User: One aspartate in a surface loop sets the character of this site: an arginine, a histidine and a threonine from the binder all converge on it. The target is a DUF2442 domain-containing protein from the Terrabacteria group, possibly just one domain of it. The binder is a nanobody, numbered sequentially along the chain.
Target sequence: MERHQLFRVTKFKVVDDYTLRIRFDDGSEQTIDFLPVLYGPVFGPLRDKKLFAQVQLIAYAGCLEWPNGADFDPETLRNWPLYKDAIIANRQMFLEPVI
Starting nanobody: DVQLVESGGGLVNPGGSLRLSCAASGRTSSIRAMGWFRQAPGKEREFVVAILRNGIAEDAVSLEGRFTISRDNAKNTVYLQINSLRPEDTAVYYCASAPHTGPLKVLFERGAEYWGQGTLVTVSS

The two are predicted to dock like this:
């Protein structure tokens, strides 16, 4: 990402069903509840708790990856508060309207 | 670096079909997702469809299933099949690649990972 600062995930811990505590290479930390963003063909399957729990740190790439190939840009995770609302709003592209 | 080259654009009649291609070259092993976006005159660029290396695809629901992506991993090429073309589909269509799968809209807001030069699709009115 030539336009964005590069970050690497250095470790993580599962702290609730869909919640990870994530440490980055700049020493920062984010605790993220992923459930609101688990939608669409790529991320929707991760609503299965057993599949979500199989997340792995891919150390040479510095990213988290789930068994179905889903991942997030480490910069997106590092700056989660900046992106969360836009990601949740994007949900409408994959769901029927709720009345 | 990754190089993306789109092809297949042109002038088509309403109701017709068109197949766009995007060939990737360079450091293609880093690509986790490829997708198509479009920008109509005077409008913001919008997501059309994307596909993961493993074949899982996502499309915008507002496009009513008229846009189908497929992938030939051996050729590092994705295809966009556009059916039932309408004048409002007139746009420059861009291929993009990313080293991450999601969310694609956030990747847009930070700017492109790698983008092609675009191919123009014109649907006569």
């Amino acid at each position: 990402m030539e336009r964005h600062q590069l970050f690497r995930v250095t470790k993580f811990k599962v702290v609730d069903d869909y919640t990870l505590r994530i440490r980055f290479d700049d020493g920062s930390e984010q605790t993220i509840d992923f459930l609101p963003v688990l939608y669409g063909p790529v991320f929707g399957p991760l609503r299965d708790k057993k599949l979500f729990a199989q997340v792995q740190l891919i150390a040479y790439a510095g990213c988290l990856e789930w068994p179905n190939g889903a991942d997030f840009d480490p910069e997106t995770l590092r700056n989660w508060p900046l992106y969360k609302d836009a990601i949740i709003a994007n949900r409408q592209m994959f769901l029927e309207p709720v009345i | 670096d990754v190089q993306l080259v789109e092809s297949g654009g042109g002038l088509v009649n309403p109701g017709g079909s068109l197949r766009l291609s995007c060939a990737a070259s360079g450091r293609t092993s880093s690509i986790r997702a490829m997708g198509w976006f479009r920008q109509a005159p005077g409008k913001e660029r919008e997501f059309v469809v994307a596909i993961l290396r493993n074949g899982i695809a996502e499309d915008a629901v507002s496009l009513e299933g008229r846009f189908t992506i497929s992938r030939d991993n051996a050729k590092n090429t994705v295809y966009l099949q556009i059916n039932s073309l309408r004048p409002e589909d007139t746009a420059v269509y861009y291929c993009a690649s990313a080293p991450h799968t999601g969310p694609l809209k956030v990747l847009f807001e930070r700017g492109a990972e790698y983008w092609g030069q675009g191919t123009l699709v014109t649907v006569s009115s």
What holds the starting complex together?

Model: That aspartate is the target's Asp71. No measured binding data stand behind anything said here; structures and outcomes alike are computed predictions. In the starting model, the binder's Arg32 (CDR1) forms salt bridges with target Glu65 and Asp71. From CDR3, His100, Thr101 and Gly102 hydrogen-bond to Asp71, Pro103 packs against Phe72 and Ile87, and Arg110 forms a salt bridge with Glu75. CDR2 lies over target Pro41 and Val42, through Leu52, Ile56 and Glu58. This design is the first template.

User: Trial 1 makes one substitution in CDR3, Gly102Tyr. Does it cost us anything in binding to the target?

Model: No cost; predicted binding holds, and the template stays as it was. Gly102 offers only a backbone-to-backbone hydrogen bond with target Asp71. Tyr102 keeps that bond and adds a hydrogen bond and packing to Asp73. Elsewhere, Glu58 loses its packing on Val42 and Val61 its packing on Phe94, so gains and losses may simply cancel.

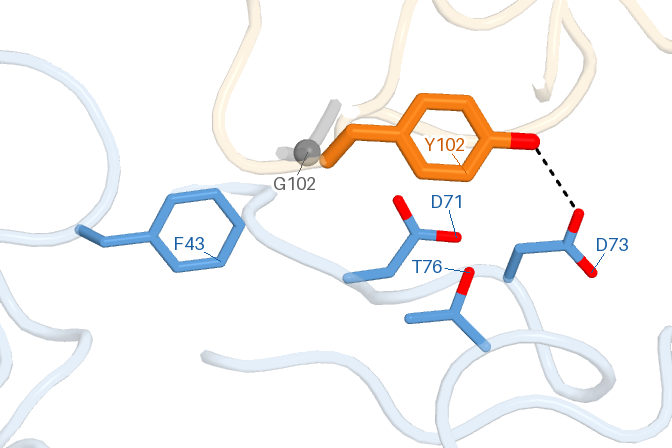
Close-up of Gly102Tyr, with the old side chain in gray, the new one in orange and target residues Phe43, Asp71, Asp73 and Thr76 in blue. Throughout, dashed lines are the polar contacts of just the one model drawn; some don't hold up in repeat predictions, and the text doesn't count them.

User: Trial 2 combines Arg32Met in CDR1, Leu52Phe in CDR2 and Leu107Val in CDR3. How does the set affect this binder compared with the template?

Model: It probably underperforms the template, which is kept. The model finds no placement for the variant that can be trusted, so only the old contacts are informative. Arg32 pairs with Glu65 and Asp71, Leu52 packs on Val42, and Leu107 comes only marginally near Asp73. Methionine has no charge to offer the two acids, which may contribute, but the three substitutions cannot be separated here.

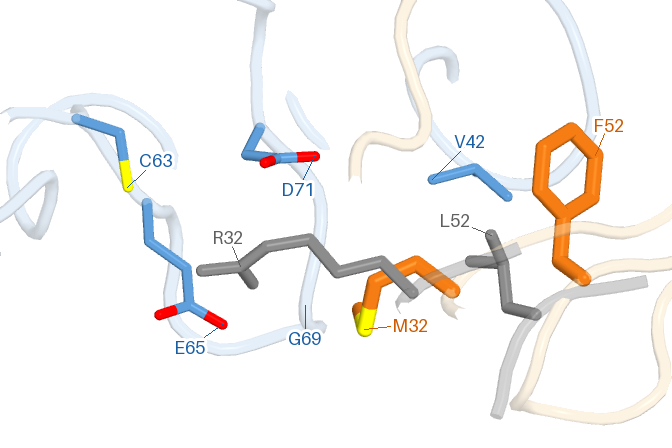
Close-up of Arg32Met and Leu52Phe, with target residues Val42, Cys63, Glu65, Gly69 and Asp71.

User: Trial 3 is Ala57Ile in CDR2. Does it improve binding to the target?

Model: No, it's predicted to be roughly neutral, and the template stands. Ala57 sits at the edge of the interface, just grazing target Pro41, and Ile57 does the same. The larger side chain finds no new partner, which is probably why little changes.

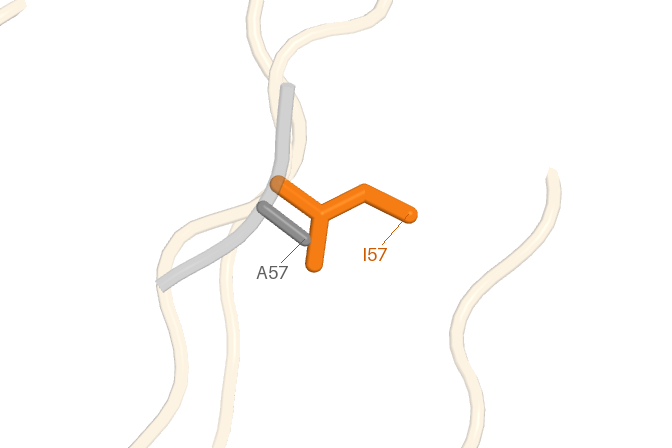
Close-up of Ala57Ile, with no target residue close enough to be drawn.

User: Trial 4 joins Arg32Glu in CDR1 with Leu52Phe and Glu58Gln in CDR2. Does this sacrifice binding strength?

Model: Yes, predicted strength is sacrificed, and the template is unchanged. The new complex has no reliable modelled arrangement. In the template, Arg32 pairs with Glu65 and Asp71, Leu52 packs on Val42, and Glu58 packs on Pro41, Val42 and Phe94 while its side chain hydrogen-bonds to the backbone of Val42. Glu32 would set a negative charge against two target acids, a likely source of trouble, though the other two substitutions may share the blame.

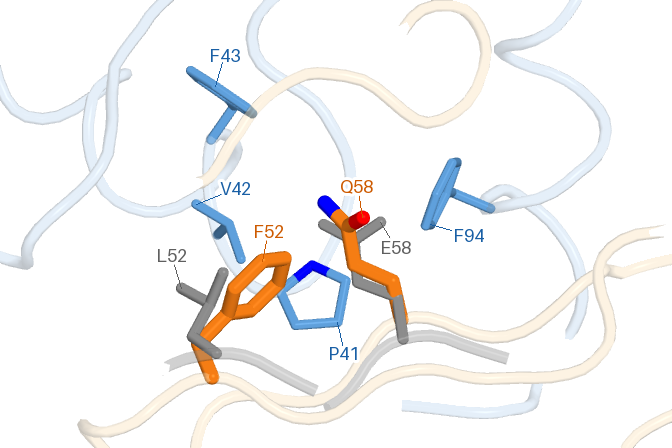
Close-up of Glu58Gln and Leu52Phe, with target residues Pro41, Val42, Phe43 and Phe94.

User: Trial 5 is Pro103Leu in CDR3. Does it cost us anything?

Model: Yes, binding is predicted to be lost, so the template remains. Pro103 packs on target Phe72 and Ile87, and the model cannot place Leu103 with confidence. Leucine is hydrophobic too, so a loss of greasy character does not account for the drop. The contacts leave the cause open.

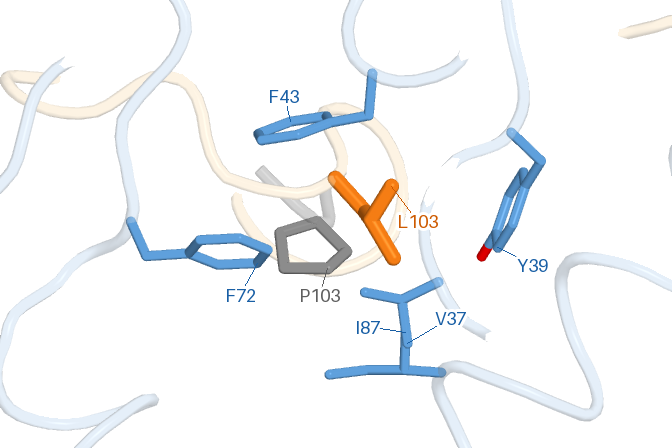
Close-up of Pro103Leu, with target residues Val37, Tyr39, Phe43, Phe72 and Ile87.

User: Trial 6 changes three charged residues: Arg32Gly in CDR1, and Lys105Asp and Arg110Ser in CDR3. How does the result compare with the template?

Model: It probably underperforms the template, which stays in place. Arg32 has its salt bridges to Glu65 and Asp71, Lys105 packs on Asn90, and Arg110 pairs with Glu75 and packs on Tyr83. The variant's own pose is too uncertain to read. Together the substitutions remove three positive charges and add a negative one facing an acidic surface, which plausibly hurts, but no single one can be held responsible.

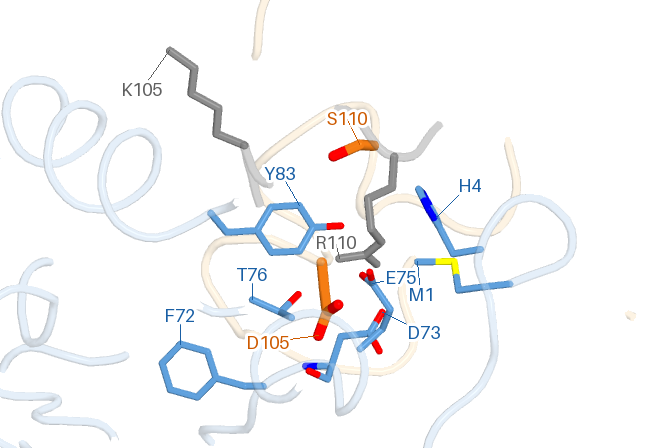
Close-up of Arg110Ser and Lys105Asp, with the variant laid onto the earlier design's pose, near target residues His4, Asp73, Glu75 and Tyr83.

User: Trial 7 tests Leu52Phe by itself. Does it improve binding?

Model: No, the prediction is roughly neutral, and the template keeps Leu52. Phe52 still packs on target Val42, and framework residue Phe47 gains packing on Phe94. One hydrophobic side chain seems to serve about as well as the other. This makes Leu52Phe an unlikely sole cause of the drops in trials 2 and 4, and directs suspicion to the substitutions made alongside it, including those at Arg32.

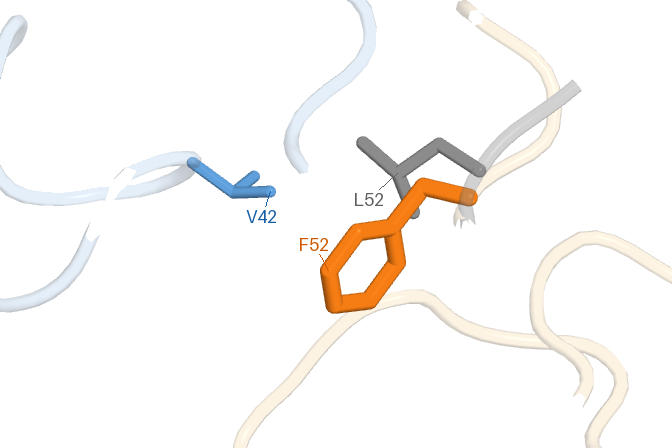
Close-up of Leu52Phe, with target residue Val42.

User: Trial 8 combines Ile56Val in CDR2 with Pro99Glu and Thr101Arg in CDR3. Does this sacrifice binding strength?

Model: Yes, a large share of it by prediction, and the template is retained. Ile56 packs on Pro41 and Val42, and Pro99 lies only at the fringe of Asp71. Thr101 is far more engaged: its backbone hydrogen-bonds to Asp71, and its side chain hydrogen-bonds to both the backbone and side chain of that residue. No dependable pose shows what replaces these contacts. Disturbing Thr101 may matter most, but the trial does not isolate it.

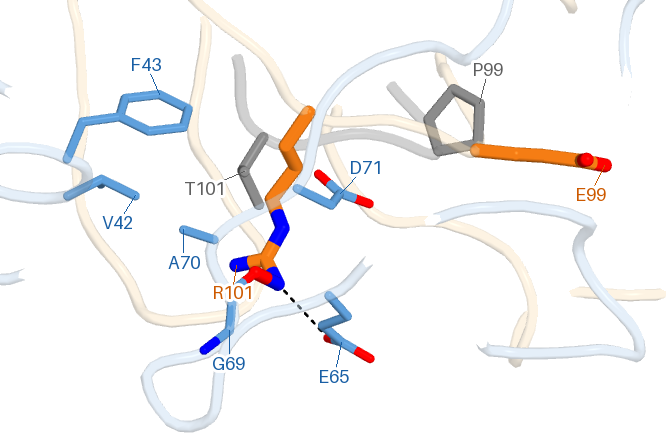
Close-up of Thr101Arg and Pro99Glu, with target residues Val42, Phe43, Glu65, Gly69, Ala70 and Asp71.

User: Trial 9 is Val106Leu in CDR3. Does it cost us anything?

Model: No cost; binding is predicted to hold, and the template is unchanged. Val106 packs on target Ile87, whereas Leu106 keeps no lasting contact with the target. Losing that contact without a penalty suggests that it contributes little.

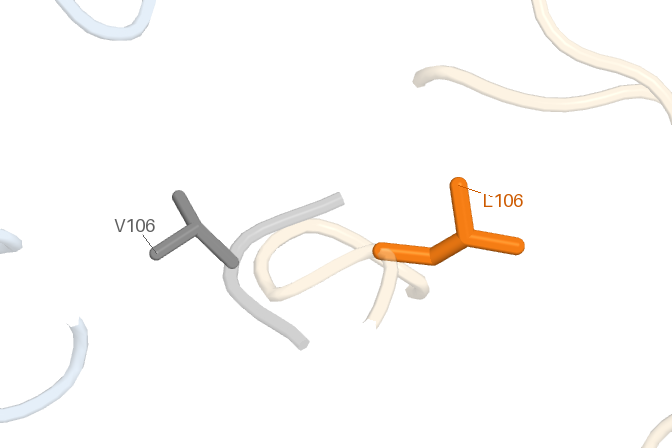
Close-up of Val106Leu, with the old binder laid onto the new pose and no target residue close enough to be drawn.

User: Trial 10 brings together Glu58Tyr and Asp59Glu in CDR2 and Val106Gly in CDR3. How does the set compare with the template?

Model: It probably outperforms the template, so all three substitutions are carried forward. Tyr58 packs on Pro41 and Val42 but gives up Glu58's contact with Phe94 and its hydrogen bond to the Val42 backbone. Glu59 and Gly106 hold no steady target contact. The binder also shifts: Pro103 gains Phe43, Leu52 trades Val42 for Gly69, Ile56 trades Pro41 for Asn68, and Val61 loses Met93. The benefit may come from this resettling, and it belongs to the set, not to any one member.

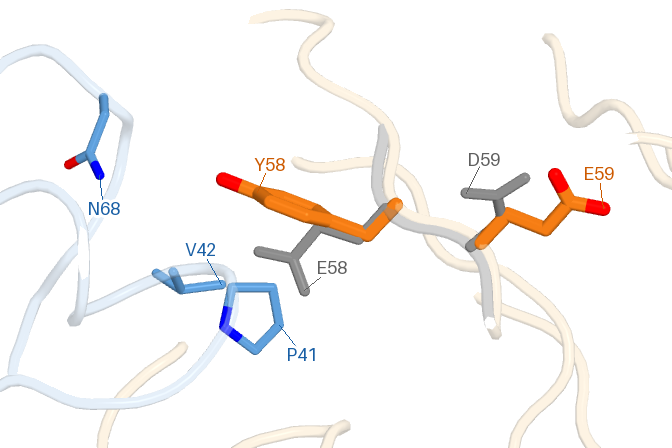
Close-up of Glu58Tyr and Asp59Glu, with the old binder laid onto the new pose, near target residues Pro41, Val42 and Asn68.

User: Trial 11 makes Phe108Ile in CDR3 on this new template. Does it improve binding?

Model: No, it's predicted to make binding worse, and the template keeps Phe108. That phenylalanine packs on target Val42, while Ile108 only skims Phe94. The neighbouring Glu109 also loses its packing on Phe94. The smaller, non-aromatic side chain probably covers less of this hydrophobic patch.

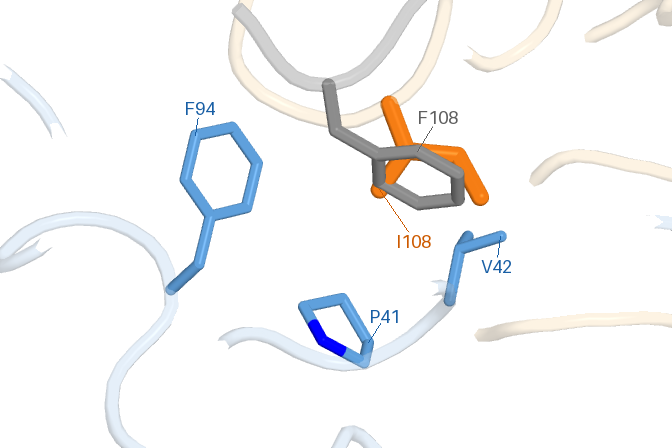
Close-up of Phe108Ile, with target residues Pro41, Val42 and Phe94.

User: Trial 12 combines Ala98Gly, Lys105Leu and Glu109Leu, all in CDR3. Does this sacrifice binding strength?

Model: Yes, heavily, according to the prediction, and the template stays. In the shifted pose, Lys105 forms salt bridges with target Asp73 and Glu75, Glu109 packs on Phe94, and Ala98 has no steady contact. The variant cannot be positioned convincingly. Leucine cannot replace lysine's charge beside two acids, a plausible part of the loss, but the trial doesn't show how much each substitution contributes.

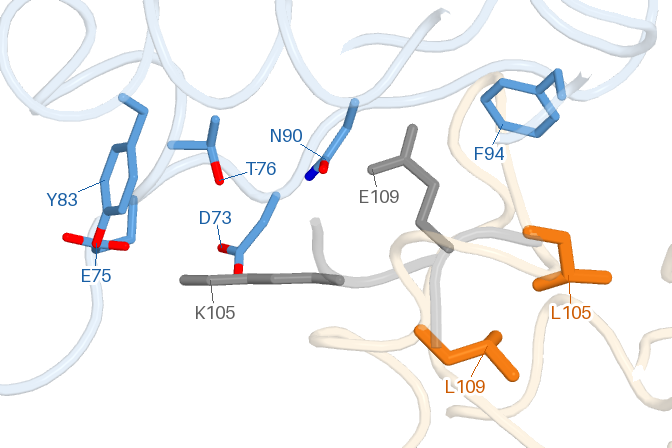
Close-up of Lys105Leu and Glu109Leu, with the variant laid onto the earlier design's pose, near target residues Asp73, Glu75, Tyr83, Asn90 and Phe94.

User: Trial 13 takes Lys105Leu alone. Does it cost us anything?

Model: Yes, binding is predicted to be lost, though less severely than in trial 12, and Lys105 stays in the template. Leu105 has no steady target contact, so the salt bridges to Asp73 and Glu75 disappear. The pose moves as well: Phe47, Leu52 and Val61 gain Phe94, Val42 and Met93 respectively, while Phe108 and Glu109 lose their packing on Val42 and Phe94. The new hydrophobic contacts apparently do not make up for the missing charge.

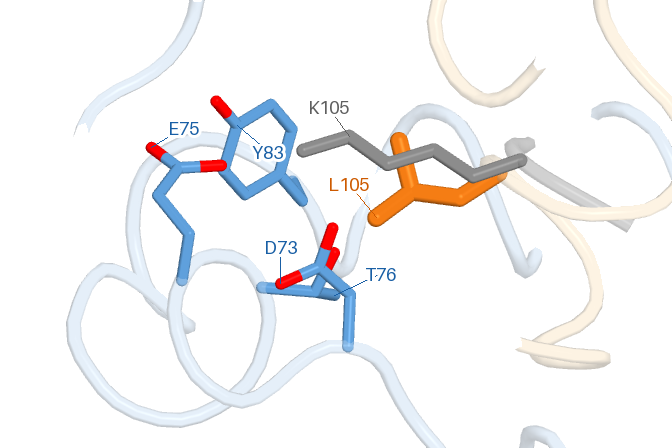
Close-up of Lys105Leu, with target residues Asp73, Glu75, Thr76 and Tyr83.

User: Trial 14 returns to Gly102Tyr, now on the template from trial 10. How does it compare?

Model: It probably outperforms the template, and Tyr102 is carried forward. It gives up Gly102's backbone bond with Asp71 but gains a hydrogen bond and packing to Asp73. The binder shifts again: Leu52 returns to Val42, Ile56 returns to Pro41, and His100 adds Pro74, while contacts with Gly69, Asn68 and Tyr83 are lost. The same substitution is neutral in trial 1, so its value seems to depend on the surrounding design and pose.

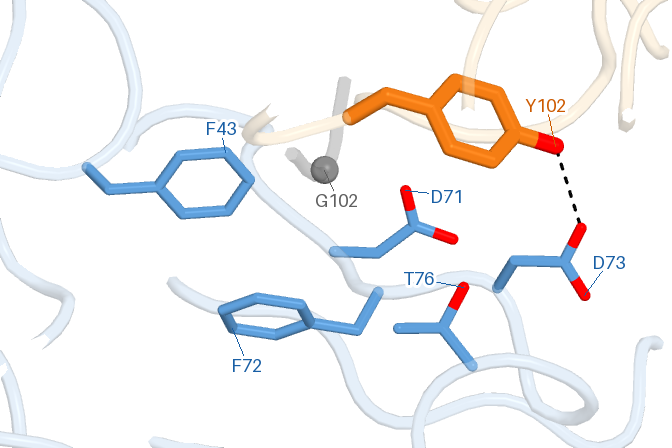
Close-up of Gly102Tyr on the later template, with target residues Phe43, Asp71, Phe72, Asp73 and Thr76.

User: Trial 15 is Thr101Val in CDR3. Does it improve binding?

Model: No, it's predicted to make binding worse, so the template keeps Thr101. Val101 retains the backbone hydrogen bond to target Asp71 and packs on Phe43, but both hydrogen bonds made by the threonine side chain are gone. Valine is close to threonine in size but lacks the hydroxyl, so the lost polar contacts are the likely reason.

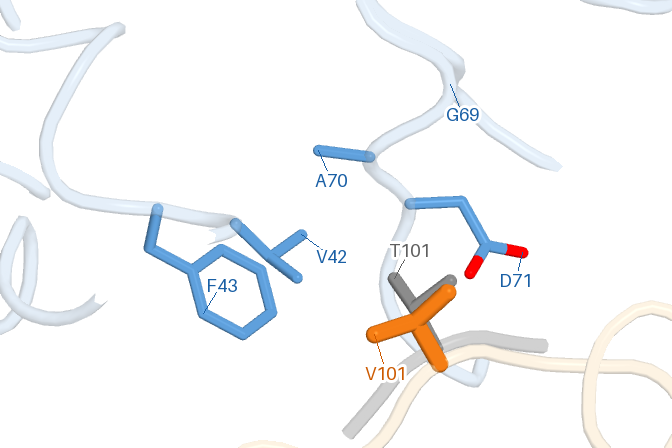
Close-up of Thr101Val, with target residues Val42, Phe43, Gly69, Ala70 and Asp71.

User: Trial 16 is Leu107Glu, also in CDR3. Does it sacrifice binding strength?

Model: Yes, the predicted loss is large, and the template is kept. Leu107 packs on target Tyr83 and Ile87, whereas Glu107 holds no steady contact. Arg110 also loses its hydrogen bond to the backbone of Arg3. A charged side chain is probably a poor match for a spot that leucine fills through hydrophobic packing.

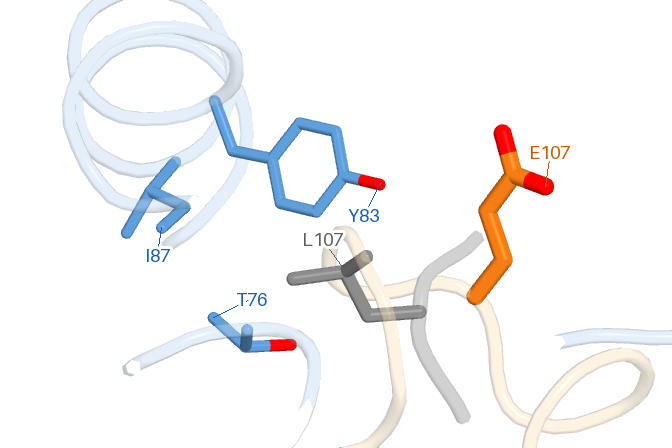
Close-up of Leu107Glu, with target residues Thr76, Tyr83 and Ile87.

User: Trial 17 is Tyr58Gln in CDR2. Does it cost us anything?

Model: No, it's predicted to gain binding, and Gln58 enters the template. The contacts do not explain why: Tyr58 packs on target Pro41 and Val42, while Gln58 only just reaches Pro41. Evidently the tyrosine's packing is not essential here.

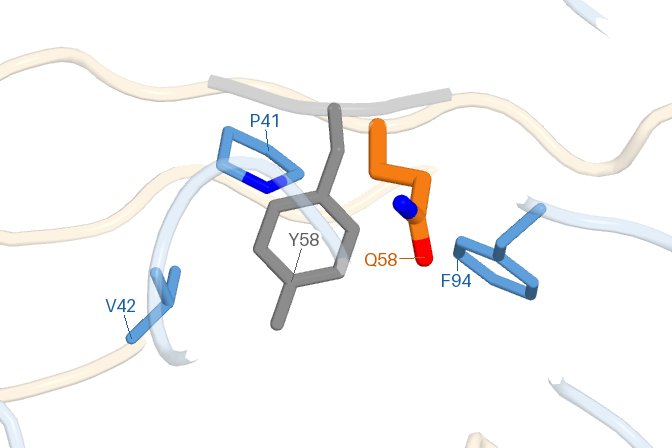
Close-up of Tyr58Gln, with target residues Pro41, Val42 and Phe94.

User: Which design stands as the overall best, and what does it look like?

Model: It is the template after trial 17, predicted to bind far better than the starting nanobody. It differs by Glu58Gln, Asp59Glu, Gly102Tyr and Val106Gly.
Final nanobody: DVQLVESGGGLVNPGGSLRLSCAASGRTSSIRAMGWFRQAPGKEREFVVAILRNGIAQEAVSLEGRFTISRDNAKNTVYLQINSLRPEDTAVYYCASAPHTYPLKGLFERGAEYWGQGTLVTVSS
Its modelled interface is confident. Arg32, His100 and Thr101 gather on target Asp71, and Tyr102 reaches Asp73. Pro103, Leu104 and Leu107 cover a hydrophobic patch that includes Ile87, and Arg110 pairs with Glu75.

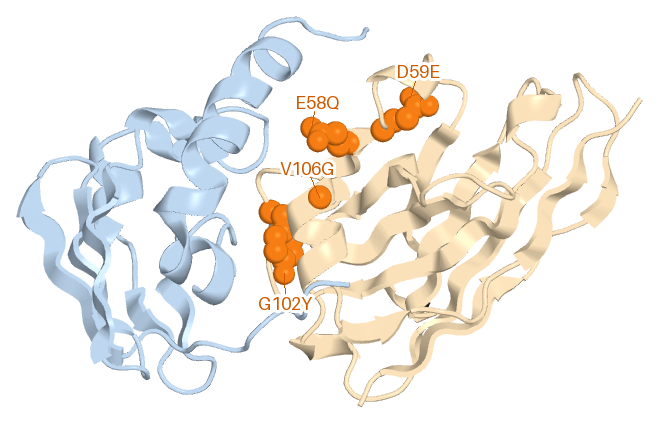
The whole final complex, with the target in pale blue, the binder in pale orange and the side chains that differ from the start as orange spheres.

User: What, then, does this target want from a binder?

Model: The predictions favor a polar, partly positive CDR3 against the acidic loop, with hydrophobic side chains beside it. Position 101 wants a small side chain with a hydroxyl to hold Asp71; valine loses that hold. Position 102 favors tyrosine, which reaches Asp73, but only in the later design. Position 107 wants a hydrophobic residue over Tyr83 and Ile87, and glutamate there is strongly disfavored. Proline is preferred to leucine at 103, and phenylalanine to isoleucine at 108.

Positive charge seems to suit positions 32, 105 and 110, which can face Glu65, Asp71, Asp73 and Glu75. The evidence varies. Lys105Leu is unfavorable alone, but was tested before Tyr102 arrived, and Lys105 is not among the main contacts of the final pose. Arg32 and Arg110 were replaced only in combinations, so their importance is inferred.

Other positions are more forgiving. Leucine and phenylalanine are about equal at 52, as are alanine and isoleucine at 57, and position 106 does not appear to need its contact with Ile87. At 58, glutamine is favored over tyrosine for reasons the contacts do not reveal. Above all, the predictions advise against removing the polar grip on Asp71, stripping positive charge from the acidic face, or placing a negative charge in the hydrophobic patch.